Mutating a minibinder against an archaeal tetratricopeptide repeat protein

Our target was a tetratricopeptide repeat protein from a Candidatus Lokiarchaeota archaeon.

Target sequence: MTNEIDSLKNILKQNNKDIDIWIKLGYAYIQNLEYIKAIGAYNEALKLNPEDAINWHNLGYVYYEIEAYDKAIIALNEAIKINPKLAISWRELSSIYNDIENFEKAIETSKKALEINDRDECIWTNLGSAYYNTKQYDKAITSLKKALEIVPNLKFTEKVLKLAENAKKAKFGSKF

Starting binder: MSYPDFEVLDIERIGRSDTMSTYLITFRYRGREYQRRARFSRVFVDNLEDVRNAFEEVDYIRHIRFIRRYD

Every structure and effect here came from computational prediction, and real binding may differ.

We began with R39K/F44S. Binder Arg39 hydrogen-bonded to the backbone of target Asp99, while Phe44, in a loop, nestled among the target's Ser129, Tyr132, Phe156, Val160 and Leu163. If these mutations were made, the prediction said, binding would be severely compromised. No reliable pose emerged. Serine probably left that largely hydrophobic patch unfilled, though the lysine may have contributed.

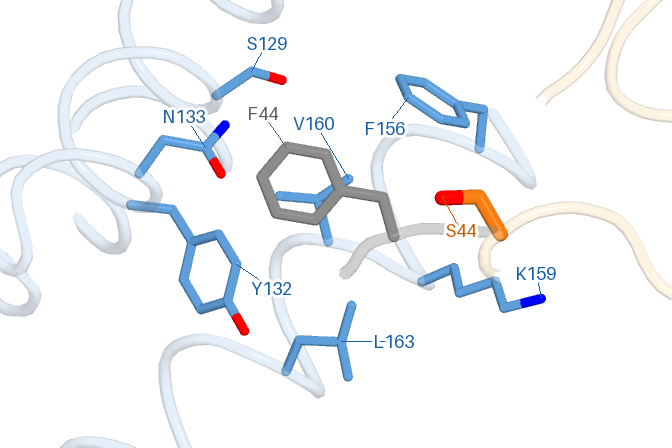
F44S beside target Tyr132, Phe156, Val160 and Leu163, with the old side chain gray, the new one orange and target residues blue. Throughout, dashed lines are the polar contacts of just the one model drawn; the text counts only contacts that most of the models share.

Round two tried R37E/N53E. Arg37, on the binder's third strand, grazed target Glu67, and Asn53, in its helix, rested against target Lys155. The computed verdict was impairment, again without a trustworthy pose. Glu37 might have repelled target Glu67, but the two mutations could not be separated.

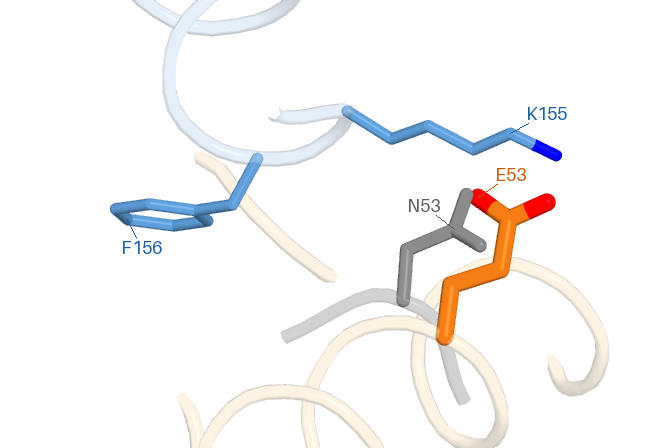
N53E with target Lys155 and Phe156.

Next came R32K/A38V, both on the third strand. Binder Arg32 brushed target Thr2 and Asn32, and Ala38 brushed target Glu67. Following these mutations, the binder was expected to hold about as tightly as the current lead, still the starting design. Neither new residue made a lasting contact, and some packing on target Leu33 and Glu101 disappeared, apparently at little cost.

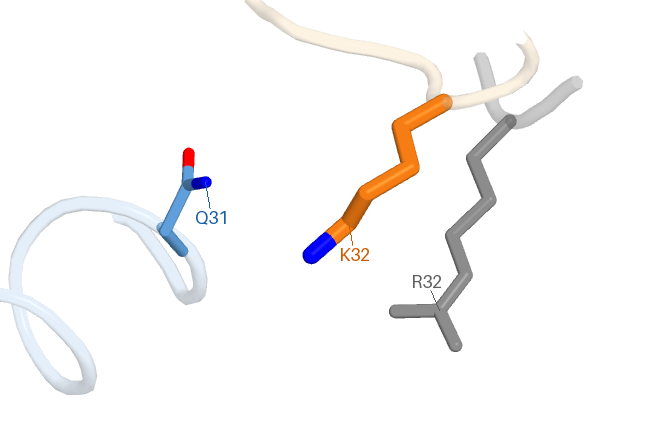
R32K near target Gln31, with the old binder overlaid on the new pose.

In F44L/D50V, the binder's Phe44 left its hydrophobic patch, and the helix residue Asp50 gave up a salt bridge to target Lys159. Carrying both, the binder was greatly impaired in predicted binding and could not be placed with confidence. Leucine may have been too small to replace the ring, or the lost charge may have mattered.

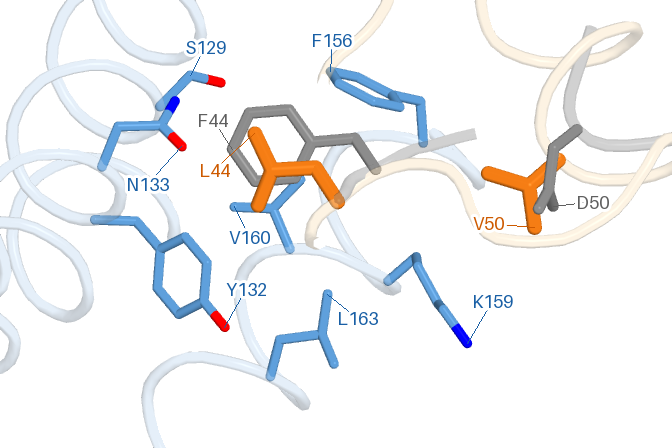
F44L/D50V with target Tyr132, Phe156, Lys159, Val160 and Leu163.

Round five brought E57W/R68L to the helix. Binder Glu57 lay against target Leu154, Lys155 and Phe156, hydrogen-bonding to the backbone of the latter two, and Arg68 leaned on target Tyr27. With this pair, modelled binding would probably be compromised. The pose shifted, Trp57 settled against target Val151 and Leu154, and Leu68 found no steady partner. Tryptophan cannot accept backbone hydrogen bonds as a carboxylate does, which may explain part of the loss.

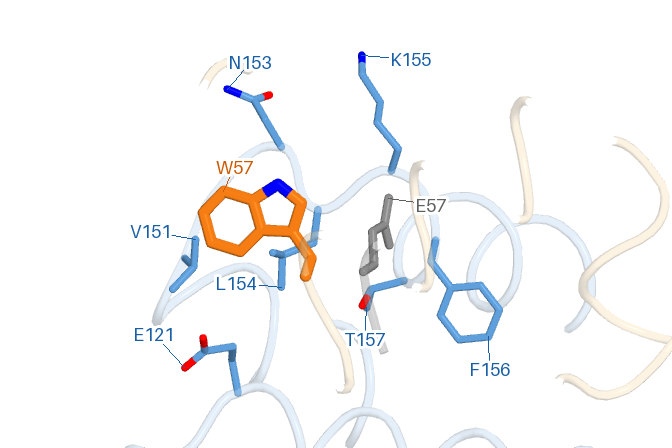
E57W with target Val151, Leu154, Lys155 and Phe156.

Then came S17T/I61T. Binder Ser17, in a loop, had no regular contact, and Ile61, in the helix, only skimmed target Leu33. The predicted verdict was improvement, and this became the current lead. Thr17 still had no steady partner, while Thr61 lightly touched target Arg91 and Cys122. Binder Arg37 gained a salt bridge to target Glu67, and packing on target Leu33 fell away. A small polar residue may have suited the neighborhood of Arg91, but neither mutation was tested alone.

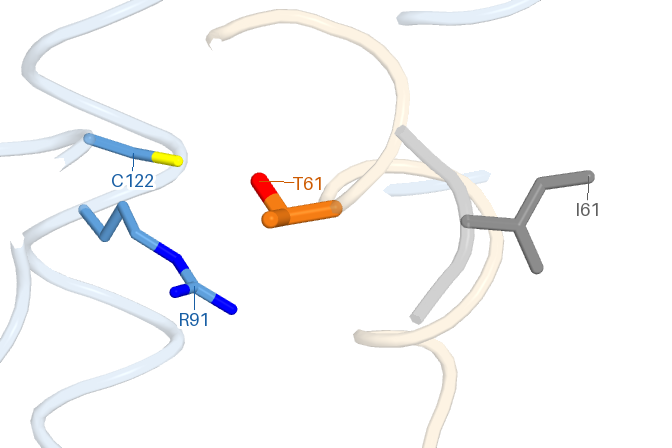
I61T with target Arg91 and Cys122, the old binder superimposed on the new pose.

Round seven was I67M. In the binder's helix, Ile67 sat against target Ile54, His57, Leu86 and Ile88, with a backbone hydrogen bond to Asn58. Following this mutation, the binder was predicted to bind more tightly, and it took over as the current lead. Met67 traded those contacts for a backbone hydrogen bond to target Tyr27. Meanwhile binder Arg62 formed a salt bridge with target Glu92, and the backbone of Val58 bonded to target Arg91. The gain seemed to come from the helix reseating, more than from methionine's own packing.

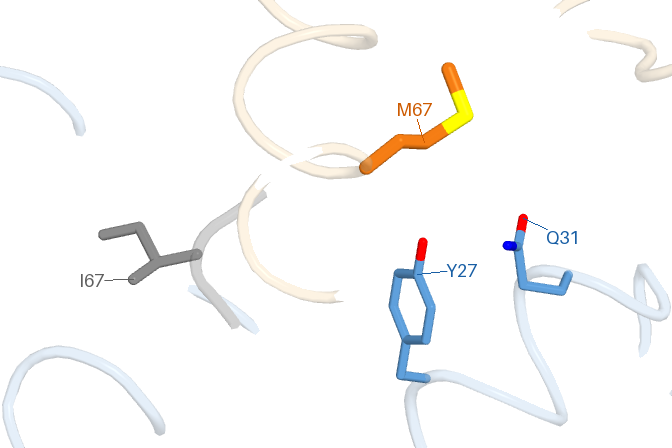
I67M with target Tyr27 and Gln31, the old binder laid over the new pose.

We moved to R65Y. By now the helix residue Arg65 made a salt bridge to target Asp120, but also sat close to the positive charge of target Arg91. Carrying tyrosine, the binder was improved in computed binding and became the current lead. Tyr65 lay against that arginine and hydrogen-bonded to it, and binder Tyr70 gained contact with target Asn58. Replacing repulsion with a polar aromatic ring plausibly outweighed the lost salt bridge.

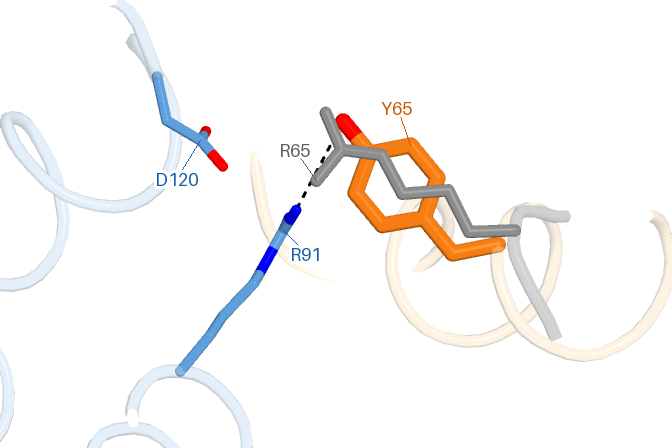
R65Y with target Arg91 and Asp120.

Round nine combined R37V/V58L. Binder Arg37 rested on target Glu67, while Val58 touched target Thr125 and Phe156 and bonded through its backbone to Arg91. If both were changed, predicted binding would be badly compromised. Val37 only grazed target Glu65, and Leu58 reached target Cys122 but lost the backbone bond. A hydrogen bond from binder Ser41 to target Asn133 also vanished. Either mutation could have been responsible.

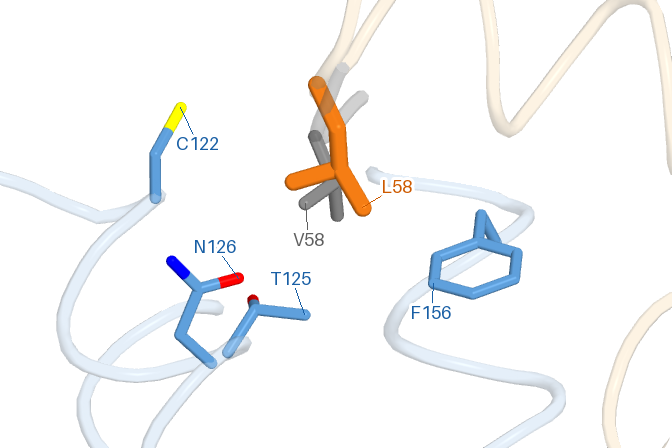
V58L with target Cys122, Thr125, Asn126 and Phe156.

R37V/Y70F paired the same change beside target Glu67 with one at the helix end, where binder Tyr70 contacted target Ile23, Tyr27 and Asn58, hydrogen-bonding to the last. The modelled verdict was a large impairment. Val37 still touched target Glu67, and Phe70 kept target Ile23 and Tyr27, but lacking a hydroxyl it lost Asn58. Binder Ser41 again let go of target Asn133. The blame remained unassigned.

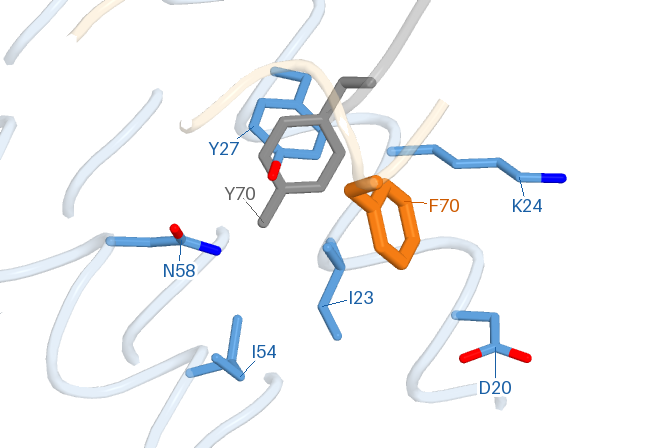
Y70F with target Ile23, Tyr27 and Asn58.

Next was D46E, at a binder loop residue that formed a salt bridge with target Lys159. Afterwards, the binder was expected to bind about as tightly as the current lead, which we kept. Glu46 preserved the bridge, presumably because a flexible lysine could accommodate either acid.

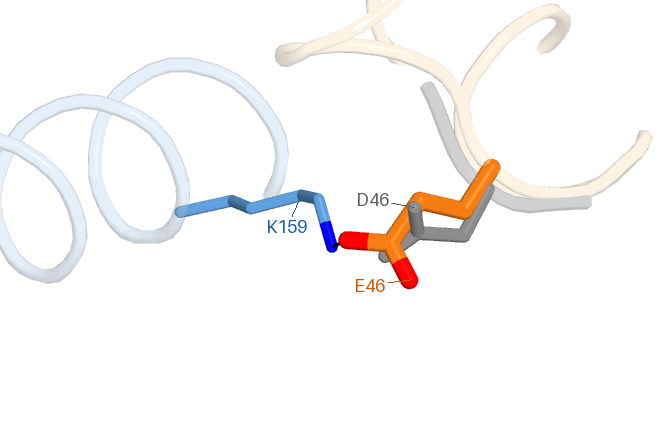
D46E with target Lys159.

Round twelve took R37V alone, replacing the binder arginine that lay on target Glu67. Carrying it, the binder was heavily impaired in predicted binding. Val37 just brushed target Glu65, and the binder lost the contacts of Arg39 with target Asp99, Ser41 with Asn133, and Val58 with Thr125. A long, positive side chain probably held this strand against the acidic surface, as neither valine nor the earlier glutamate could. This mutation alone could account for the losses in rounds nine and ten.

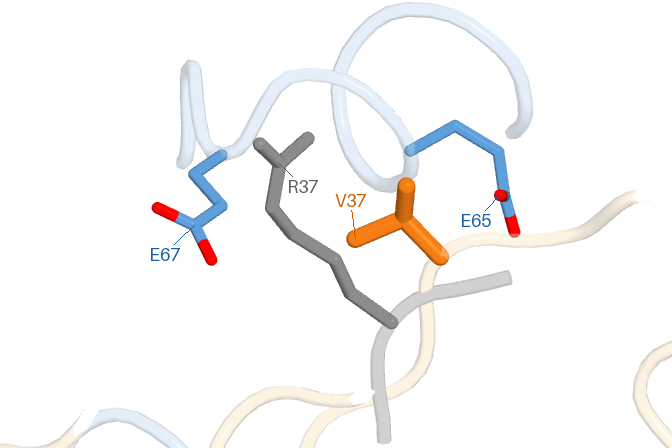
R37V with target Glu65 and Glu67.

Then came M20R, on the binder's second strand, where Met20 lay across target Asp99 and Glu101. With arginine there, computed binding would probably be compromised. Arg20 did make a salt bridge to target Asp99 and hydrogen bonds to the backbone of Asn98 and Asp99. But binder Arg39 lost its contact with that aspartate, and Ser41 its bond to target Asn133. The two arginines may have competed for one partner.

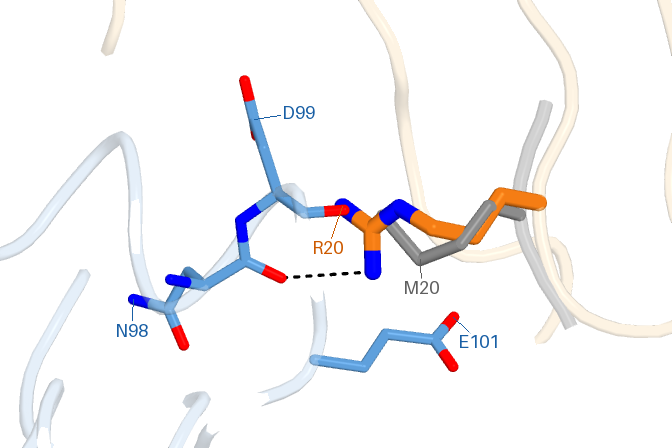
M20R with target Asn98, Asp99 and Glu101.

Round fourteen tried R37V/Y65R, removing binder Arg37 from target Glu67 and binder Tyr65 from target Arg91. The predicted verdict was severe impairment. Val37 had no stable contact. Arg65 formed salt bridges with target Asp120 and Glu121, but again faced the like charge of Arg91. Since R37V was so costly alone, the reversion's share was unclear.

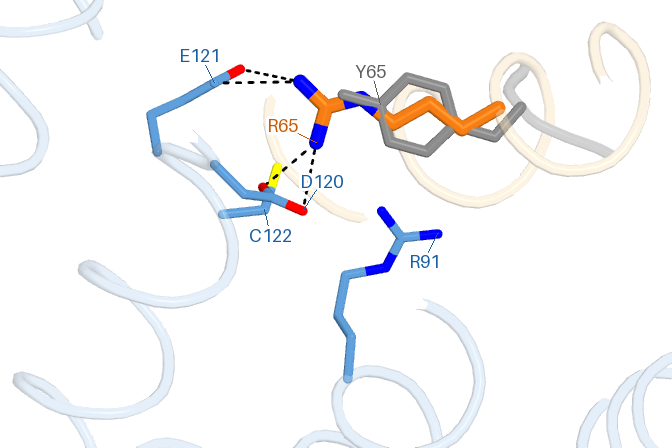
Y65R with target Arg91, Asp120 and Glu121.

D71E changed the binder's terminal residue, which only grazed target Tyr27. Following it, the binder was predicted to hold about as well as the current lead, which stayed. Glu71 made the same faint contact, so the extra length apparently found nothing to do.

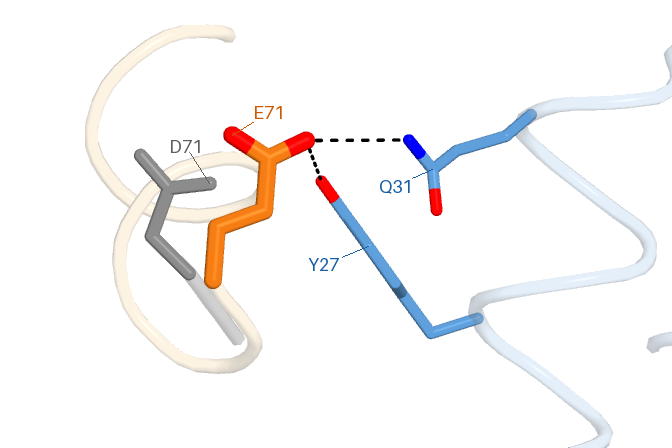
D71E with target Tyr27 and Gln31.

In R36I/E57L, Arg36 on the binder's third strand gave up a salt bridge to target Glu65, and Glu57 gave up hydrogen bonds to the backbone of target Lys155, Phe156 and Thr157. Carrying these, the binder was far weaker in modelled binding. The pose moved, leaving Ile36 skimming target Tyr61 and Leu57 against target Cys122, Thr125 and Leu154. Both replacements of Glu57 had now accompanied a shifted pose, suggesting an anchoring role, although neither was isolated.

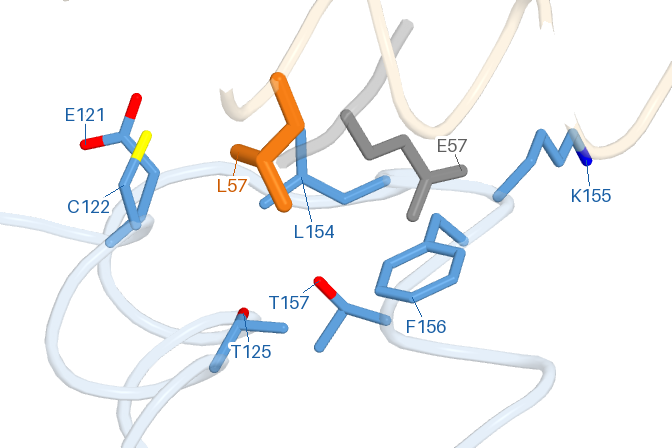
E57L with target Cys122, Thr125 and Leu154 through Thr157.

Round seventeen was H63F, at a binder helix residue that touched and hydrogen-bonded to target Tyr61. If it were made, binding would be essentially untouched, by prediction, and we kept the current lead. Phe63 made only glancing contact with the tyrosine, so the hydrogen bond seemed dispensable.

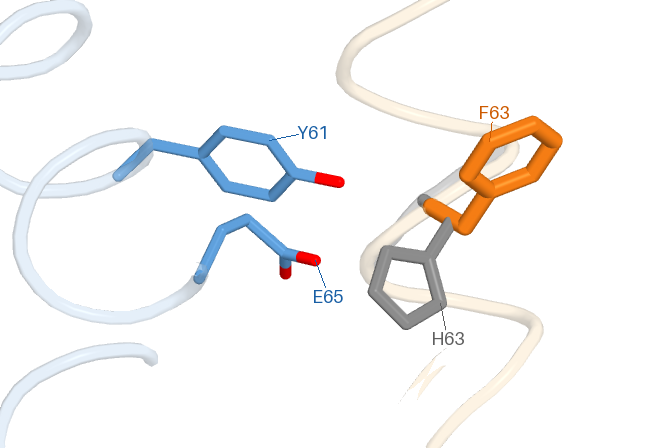
H63F with target Tyr61 and Glu65.

With R39F, we replaced the third-strand arginine that rested on target Asp99. The computed verdict was impairment, and the current lead stood. Phe39 lay against target Glu67 instead, while binder Met20 lost target Glu101 and Ser41 lost target Asn133. A neutral ring probably suited this acidic region less well than arginine.

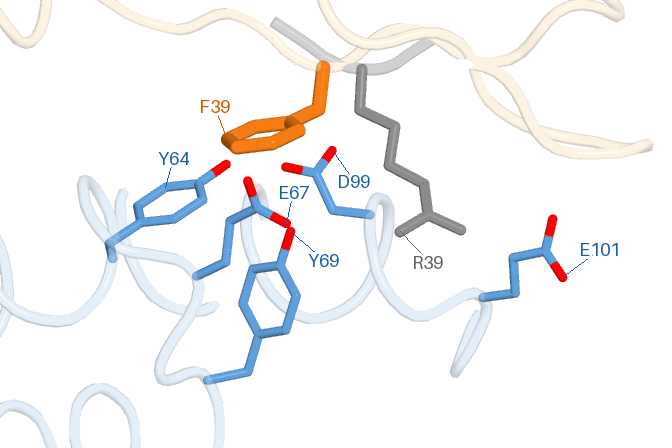
R39F with target Glu67, Asp99 and Glu101.

The best design overall was therefore the one from round eight, carrying S17T/I61T/R65Y/I67M. Its predicted binding was far better than the start's, with a confidently modelled interface.

Final binder: MSYPDFEVLDIERIGRTDTMSTYLITFRYRGREYQRRARFSRVFVDNLEDVRNAFEEVDYTRHIYFMRRYD

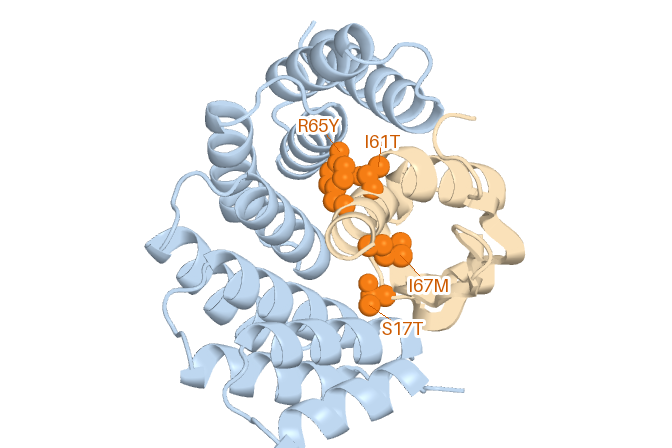
The final complex, with the target pale blue, the binder pale orange and side chains that differ from the start as orange spheres.

So what did this target want? The predictions favored long, positive side chains on the binder's third strand, facing the target's acidic Glu65, Glu67 and Asp99. The evidence was strongest for Arg37, clear for Arg39 and only suggestive for Arg36. They also favored keeping the large aromatic Phe44 in the target's hydrophobic patch, Glu57 against the backbone around target Phe156, and acids at binder positions 46 and 50 near target Lys159, though Phe44, Asp50 and Glu57 were only changed in pairs.

Along the binder's helix, the predictions favored tyrosine at 65 beside target Arg91, methionine at 67 and, less certainly, threonine at 61. Arg62 supplied salt bridges, and the rings of Phe66 and Tyr70 covered the area around target Tyr27 and Asn58, while positions 63 and 71 tolerated the changes tried. The things to avoid, by these predictions, were hydrophobic replacements for Arg37 or Arg39, a positive charge at 65 next to target Arg91, and an arginine at 20, whose new salt bridge came at the expense of neighboring contacts.